User: The target is a VRR-NUC domain-containing protein from Nesterenkonia, and the binder is a 91-residue minibinder.

Target: MRRQHTKRMSEAELQSAVVDMLTLYGWKWHHETDSRKSKRGFPDFIAAHTSGRLMLIELKGYNSRGRLGKVTVEQQQWLDVWRQVGAWIDGHQISSHAWKPENLHSGAILRALDIRKR

Starting design: NKKKRKKMKEYLKMYKEIVKEAGEDDKELDKMYKEIVKELDKMDDDSDDDEFEELVFEFMRLLAMFTNLVAGDESYVKALLKIMKKLIKLL

Here is the predicted structure of the unmutated complex.
Amino acid sequence: MRRQHTKRMSEAELQSAVVDMLTLYGWKWHHETDSRKSKRGFPDFIAAHTSGRLMLIELKGYNSRGRLGKVTVEQQQWLDVWRQVGAWIDGHQISSHAWKPENLHSGAILRALDIRKR
Amino acid sequence: NKKKRKKMKEYLKMYKEIVKEAGEDDKELDKMYKEIVKELDKMDDDSDDDEFEELVFEFMRLLAMFTNLVAGDESYVKALLKIMKKLIKLL
């Protein structure tokens, strides 16, 4: 018998939580909703902080049947390219992320958005 | 925020020079560039700060997409990321 201890968050619920945290920690952000601009697997969120940090963020959540949205091959390739580009810059001023509800619950998202940690 | 719009125009010119030097011919990205320039030229002191901020993010997206095209060339990548750093300061 399996018990569910964590709420299964939709992508919209995760997005709302992430936006609240971005705002709380001083990030400015933009959510791209135009599918023409999402070509080539580009992440839907860009977040920037005046400290010089930029984040490219893709969010995935659970649908009503309990299935987690998948990062497409094109999206993963894009996220991987940006990780390599960031490695060419001292301090990794640009980072890329594919986040899901588990990353919120574990505190990984919080730690990433709290720029005081480095 | 006339100063910020002037800086944005300067950074768009820097981007265009890099595109020319790289020999890039992606029509979709060129259309994005032209639309950003067009929208920026329409702005004046009555424009909402949110409208300007949205254009800054749109230019950041264009920079990121072009950087992906030239990701194998460190010198172009570094030049594009310097523009990105400057754009962050306009937010």

How does it sit?

Reply: Mainly on its third and fourth helices. The binder's Phe57 lies against the target's Lys28, Trp29, His30 and Ile46, while its Ala64, Val77 and Leu81 meet a hydrophobic surface including Trp78, Trp82, Val85 and Trp88. Binder carboxylates pair with the target's Lys28, Lys37 and Arg40. Every structure and binding effect here is computed by a prediction model, not measured. Mutations are always in the binder, and the template is the best design so far.

User: Asp73 grazes the target's Trp88, and Val77 rests on its Val85 and Trp88. What do methionine in place of Asp73 and lysine in place of Val77 do to the complex's strength?

Reply: They are predicted to weaken it greatly, leaving no reliable pose. A charge on that hydrophobic surface is a plausible cause, though the mutations are not separated.

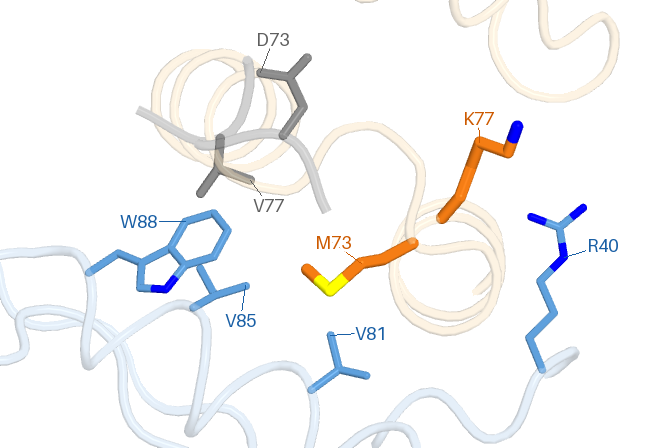
Lys77 and Met73 overlaid on the template pose near Val85 and Trp88, with old side chains gray, new ones orange and target residues blue. Only one of the repeated predictions is pictured each time, with dashes for its possible hydrogen bonds; the text counts only contacts that most of the models share.

User: Phe57 covers the target's Lys28 to His30 and Ile46; Met60 brushes its Ala48 and Leu54. Will arginine in place of Phe57 and lysine in place of Met60 engage the target more strongly?

Reply: No, far less strongly in the prediction, with no convincing placement. Two positive charges probably suit this largely nonpolar patch poorly.

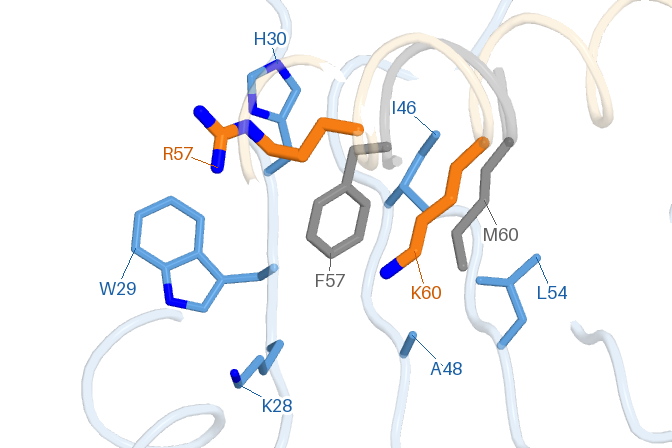
Arg57 and Lys60 overlaid on the template pose near target Trp29, His30, Ile46 and Leu54.

User: Ala64 touches the target's Phe42, Trp78 and Trp82, while Ala71 and Asp73 skim its Trp88. Before I order methionine in place of Ala64, serine in place of Ala71 and glutamate in place of Asp73, do they hurt binding?

Reply: No, they are predicted to be essentially neutral. Met64 additionally reaches the target's Ile46, Leu54 and Leu56, suggesting spare room, but Leu81 loses the target's Ile94. Ser71 and Glu73 contribute little contact.

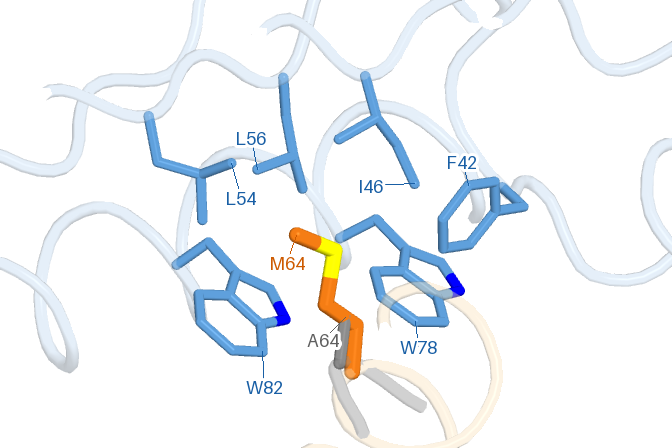
Methionine in place of Ala64, among target Phe42, Ile46, Leu56, Trp78 and Trp82.

User: Phe57 and Ala64 sit as before, and Leu91 makes a backbone hydrogen bond with the target's Lys28. Do leucine in place of Phe57, glycine in place of Ala64 and glutamate in place of Leu91 help or hurt?

Reply: They hurt badly in the model, which finds no dependable pose. Shrinking two packing residues may hollow out the interface, and glycine can destabilize a helix.

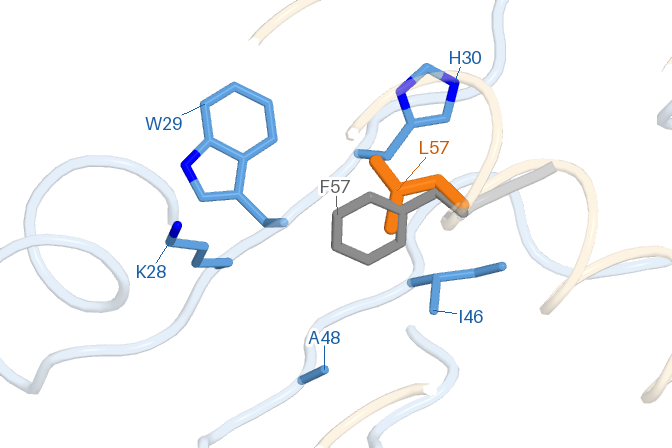
Leu57 overlaid on the template pose near target Lys28, Trp29, His30 and Ile46.

User: Met14 has no steady target contact. Arg61 pairs with the target's Glu32 and hydrogen-bonds to its Pro43 and Asp44 backbone; Glu74 leans on its Trp88. Is a design with glutamine in place of Met14, lysine in place of Arg61 and lysine in place of Glu74 worse than the template?

Reply: Yes, its predicted binding is far worse, without a trustworthy pose. The contacts cannot identify the responsible mutation.

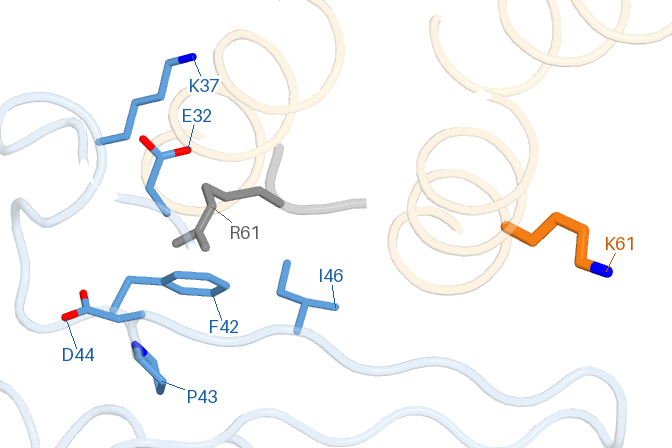
Lys61 overlaid on the template pose near target Glu32, Phe42, Pro43 and Asp44.

User: Glu53 pairs with the target's Lys28, and Glu54 and Phe57 touch its His30. Do glutamine in place of Glu53, arginine in place of Glu54 and proline in place of Phe57 make the binder stick better?

Reply: No, expected binding is much worse, and no pose is convincing. The design gives up a salt bridge and an aromatic ring, and proline probably distorts the helix.

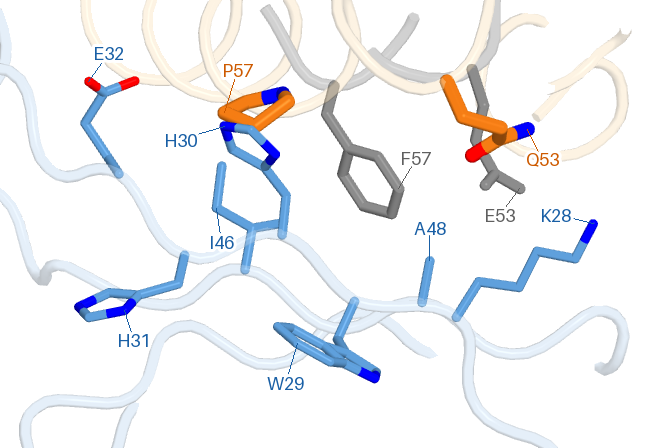
Pro57 and Gln53 overlaid on the template pose near target Lys28, Trp29 and His30.

User: Ala71 barely reaches the target's Val81 and Trp88, and Glu74 lies on that tryptophan. How do tyrosine in place of Ala71 and arginine in place of Glu74 affect the complex's strength?

Reply: They are predicted to strengthen it, and this becomes the template. Tyr71 packs against Val81, while Arg74 lies on Trp88 and hydrogen-bonds to its backbone. Elsewhere, Val77 and Lys78 reach the target's Ile89, and Lys85 pairs with its Asp90. Fuller coverage of this target helix likely helps.

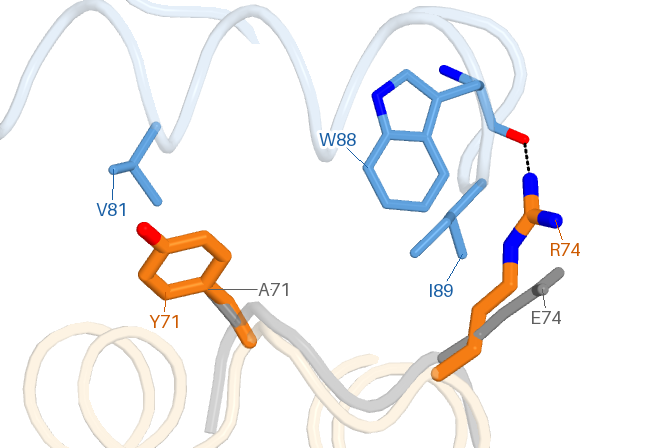
Tyr71 and Arg74 replacing alanine and glutamate beside target Val81, Trp88 and Ile89.

User: Lys85 now has that salt bridge to the target's Asp90. Will phenylalanine in place of Lys85 give stronger engagement?

Reply: No, the model expects it to be far weaker and offers no reliable pose. This template may depend on the salt bridge.

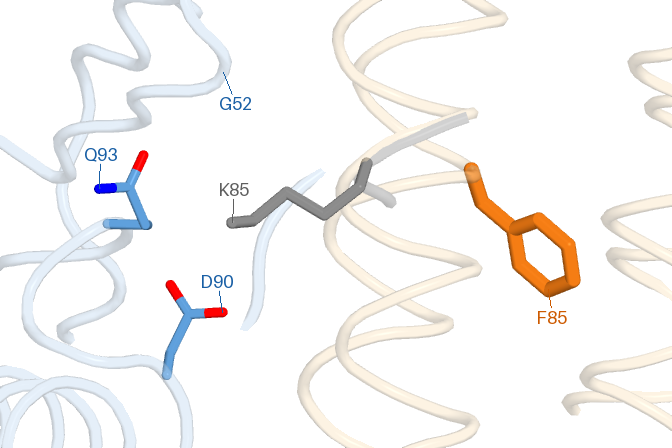
Phe85 overlaid on the template pose near target Gly52, Asp90 and Gln93.

User: Asn68 touches the target's Trp78, and Met84 its Leu54 and Trp82. Before I order leucine in place of Asn68 and alanine in place of Met84, would binding suffer?

Reply: Yes, predicted binding suffers. Leu68 keeps Trp78 and adds the target's Val81, but Ala84 makes no lasting contact. The lost hydrophobic bulk may outweigh the gain.

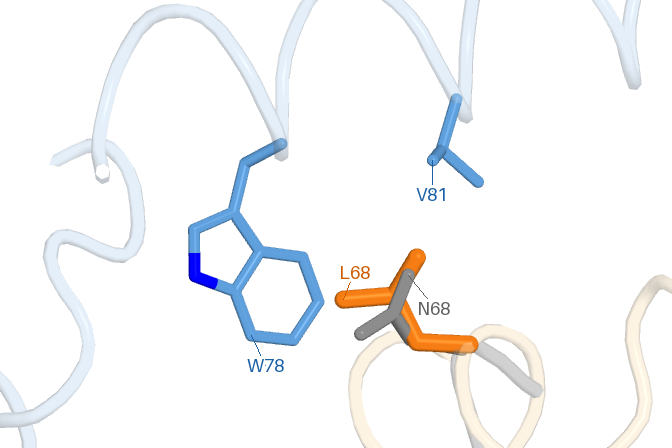
Leucine in place of Asn68, beside target Trp78 and Val81.

User: Tyr71 rests on the target's Val81. Does leucine in place of Tyr71 help or hurt?

Reply: Neither, by the prediction, so tyrosine stays. Leu71 touches Val81 and the target's Trp88, suggesting that an aromatic ring is optional here.

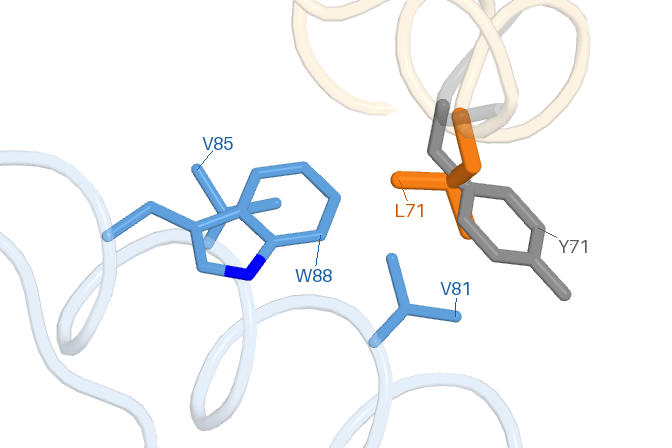
Leucine in place of Tyr71, beside target Val81, Val85 and Trp88.

User: Arg61 lies against the target's Glu32, Phe42 and Ile46, with hydrogen bonds to its Pro43 and Asp44 backbone. Is the design with glycine in place of Arg61 worse than the template?

Reply: No, it is predicted to bind far better and becomes the template. Gly61 only skims the target's Lys37 and Phe42, but the binder's Glu28 and Met32 now settle against the target's Arg36, with Met32 also meeting Lys37. Some packing on the target's Val85 and Ile89 is lost. Arginine's bulk may have held the binder's second helix away, despite its own contacts.

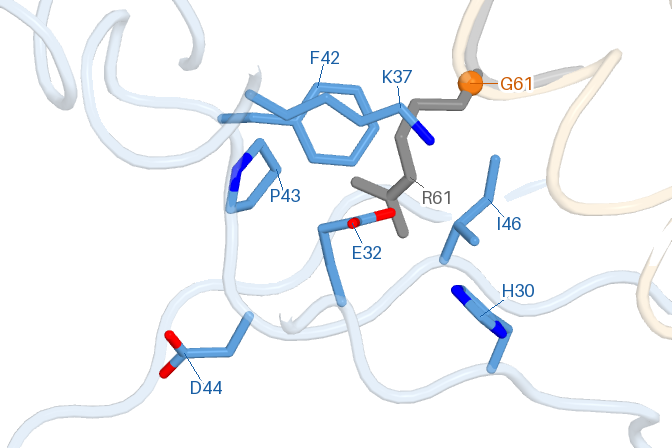
Glycine in place of Arg61, near target Glu32, Lys37, Phe42 and Ile46.

User: Glu35 pairs with the target's Arg36, Gly61 hardly touches anything, and Arg74 lies on the target's Trp88. Do aspartate in place of Glu35, lysine in place of Gly61 and lysine in place of Arg74 improve sticking?

Reply: No, modelled binding worsens. Lys74 keeps Trp88, and Lys61 pairs with the target's Glu32 but sits near its positive Lys37. Asp35, Glu28 and Met32 all lose Arg36. Shortening the acid and refilling position 61 could each loosen that edge.

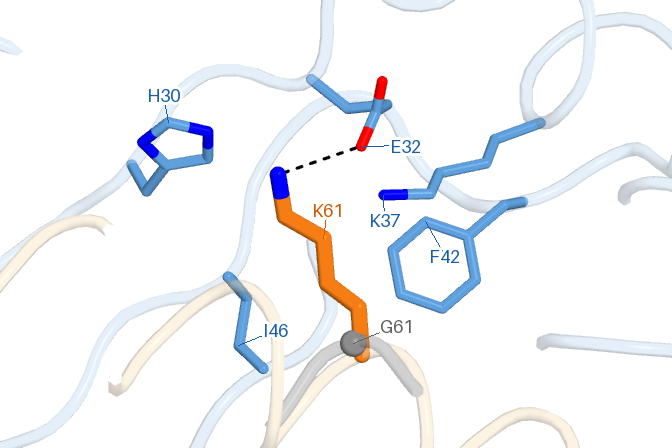
Lysine in place of Gly61, among target His30, Glu32, Lys37 and Phe42.

User: Lys78 grazes the target's Ile89, and Ile88 packs against its Ala48, Gly52 and Leu54. What do isoleucine in place of Lys78 and valine in place of Ile88 do to the complex's strength?

Reply: Nothing notable is predicted, so the template stays. Ile78 has no steady contact, Val88 retains only Ala48, and Glu28 gains a salt bridge to the target's Lys39. Modest trimming here seems tolerable.

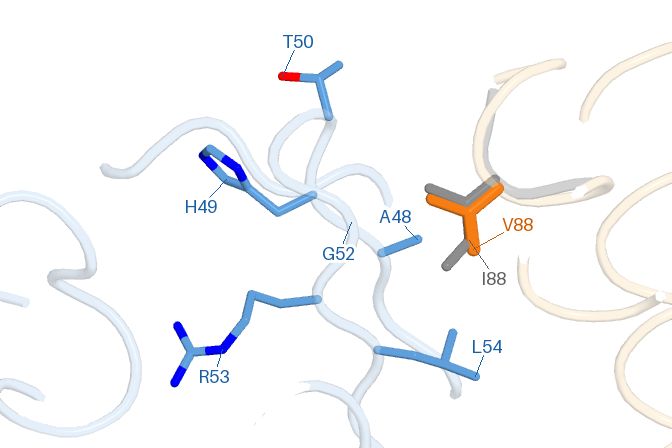
Valine in place of Ile88, near target Ala48, Gly52 and Leu54.

User: Lys31 brushes the target's Arg36, Glu58 pairs with its Lys37, and Met65 nestles among its Lys37, Arg40, Phe42 and Trp78. Will glutamate in place of Lys31, threonine in place of Glu58 and tyrosine in place of Met65 engage it more strongly?

Reply: No, much less strongly in the model, and the binder shifts. Glu31 still only brushes Arg36, and Thr58 loses the salt bridge. Tyr65 hydrogen-bonds to Arg40 but leaves Lys37 and Phe42, perhaps because a rigid ring fits less well than flexible methionine.

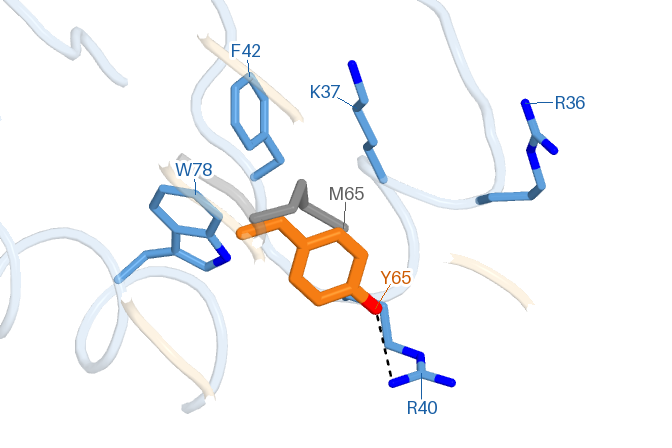
Tyrosine in place of Met65, near target Lys37, Arg40, Phe42 and Trp78.

User: Glu53 lies against the target's Lys28 in a salt bridge. Before I order isoleucine in place of Glu53, does it hurt binding?

Reply: Yes, predicted binding suffers severely, with no credible pose. As the only mutation, it suggests that this charge pair helps anchor the binder.

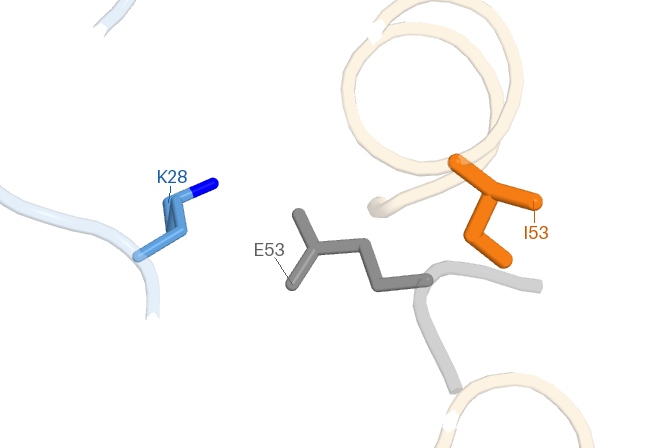
Ile53 overlaid on the template pose beside target Lys28.

User: Ala64 touches the target's Trp78 and Trp82, Met84 touches its Leu54, and Lys85 now has no steady partner. Do isoleucine in place of Ala64, isoleucine in place of Met84 and phenylalanine in place of Lys85 help or hurt?

Reply: They help predicted binding, and this becomes the template. Ile64 adds the target's Phe42, Ile46 and Leu56, while Ile84 makes only light contact. Phe85 covers the target's Gly52, Ile89, Gln93 and Ile94. Better hydrophobic filling is the likely reason. Phe85 may be acceptable now because it no longer displaces a salt bridge, although the accompanying mutations could also matter.

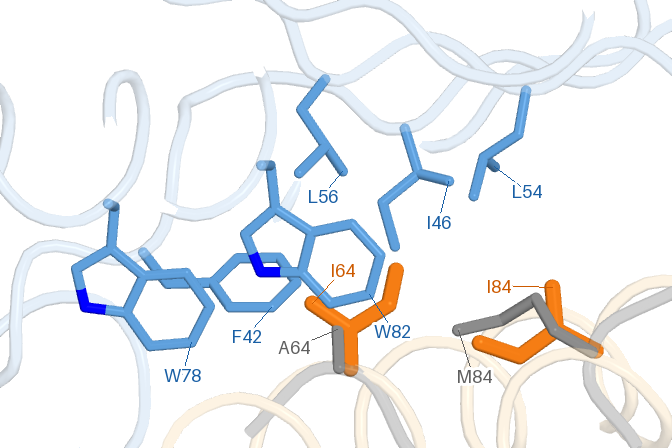
Ile64 and Ile84 replacing alanine and methionine near target Phe42, Leu54, Trp78 and Trp82.

User: Gly61 skims the target's Phe42, Asn68 touches its Trp78 and hydrogen-bonds to its Trp82, and Lys78 is free. Is a design with lysine in place of Gly61, methionine in place of Asn68 and leucine in place of Lys78 worse than the template?

Reply: Yes, far worse in the prediction, with a shifted pose. Lys61 pairs with the target's Glu32, Met68 packs without the hydrogen bond, and Leu78 adds little. Asp26 and Glu28 lose their salt bridges to the target's Arg40. Bulk at position 61 is again a suspect, though unproven.

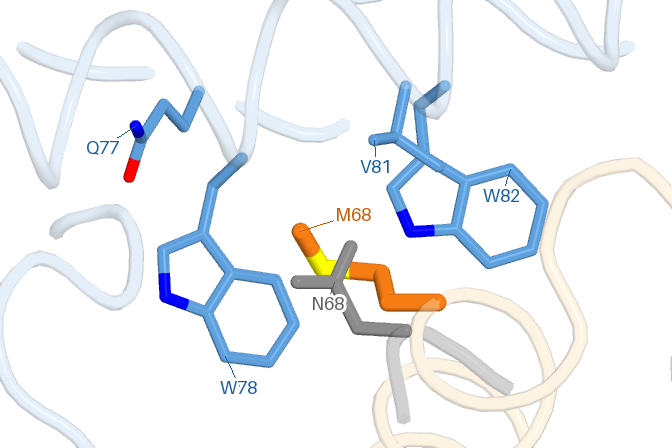
Methionine in place of Asn68, near target Trp78, Val81 and Trp82.

User: Which design comes out best?

Reply: The one carrying Gly61, Ile64, Tyr71, Arg74, Ile84 and Phe85. Its modelled interface is confident, and its predicted binding is far better than the start's.

Final design: NKKKRKKMKEYLKMYKEIVKEAGEDDKELDKMYKEIVKELDKMDDDSDDDEFEELVFEFMGLLIMFTNLVYGDRSYVKALLKIIFKLIKLL

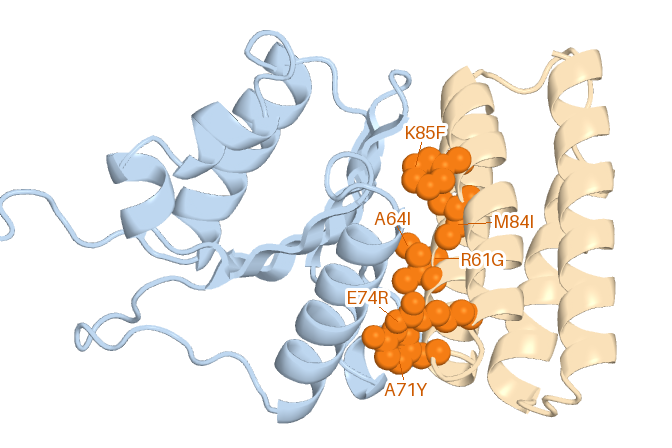
The final complex, with the target pale blue, the binder pale orange and side chains differing from the start as orange spheres.

User: What does this target want from a binder?

Reply: The predictions favor a hydrophobic core with acidic edges. In the core, Phe57 covers the target's strand around Trp29, Ile64 and Met65 pack around its Phe42 and Trp78, and Leu81 and Phe85 meet its Ile89 and Ile94. Asn68 hydrogen-bonds to its Trp82, while Arg74, Val77 and tyrosine or leucine at 71 cover its Trp88. At the edges, Glu53 pairs with the target's Lys28, and Asp26, Glu28, Glu35 and Glu58 meet its basic stretch from Arg36 to Arg40. Position 61 does best with glycine.

The predictions argue against removing the charge at 53, putting long side chains at 61, or replacing Lys85 while it holds a salt bridge. Less certainly, since those mutations come in groups, they disfavor replacing Phe57, shrinking position 84 to alanine, or placing charges on the hydrophobic surface.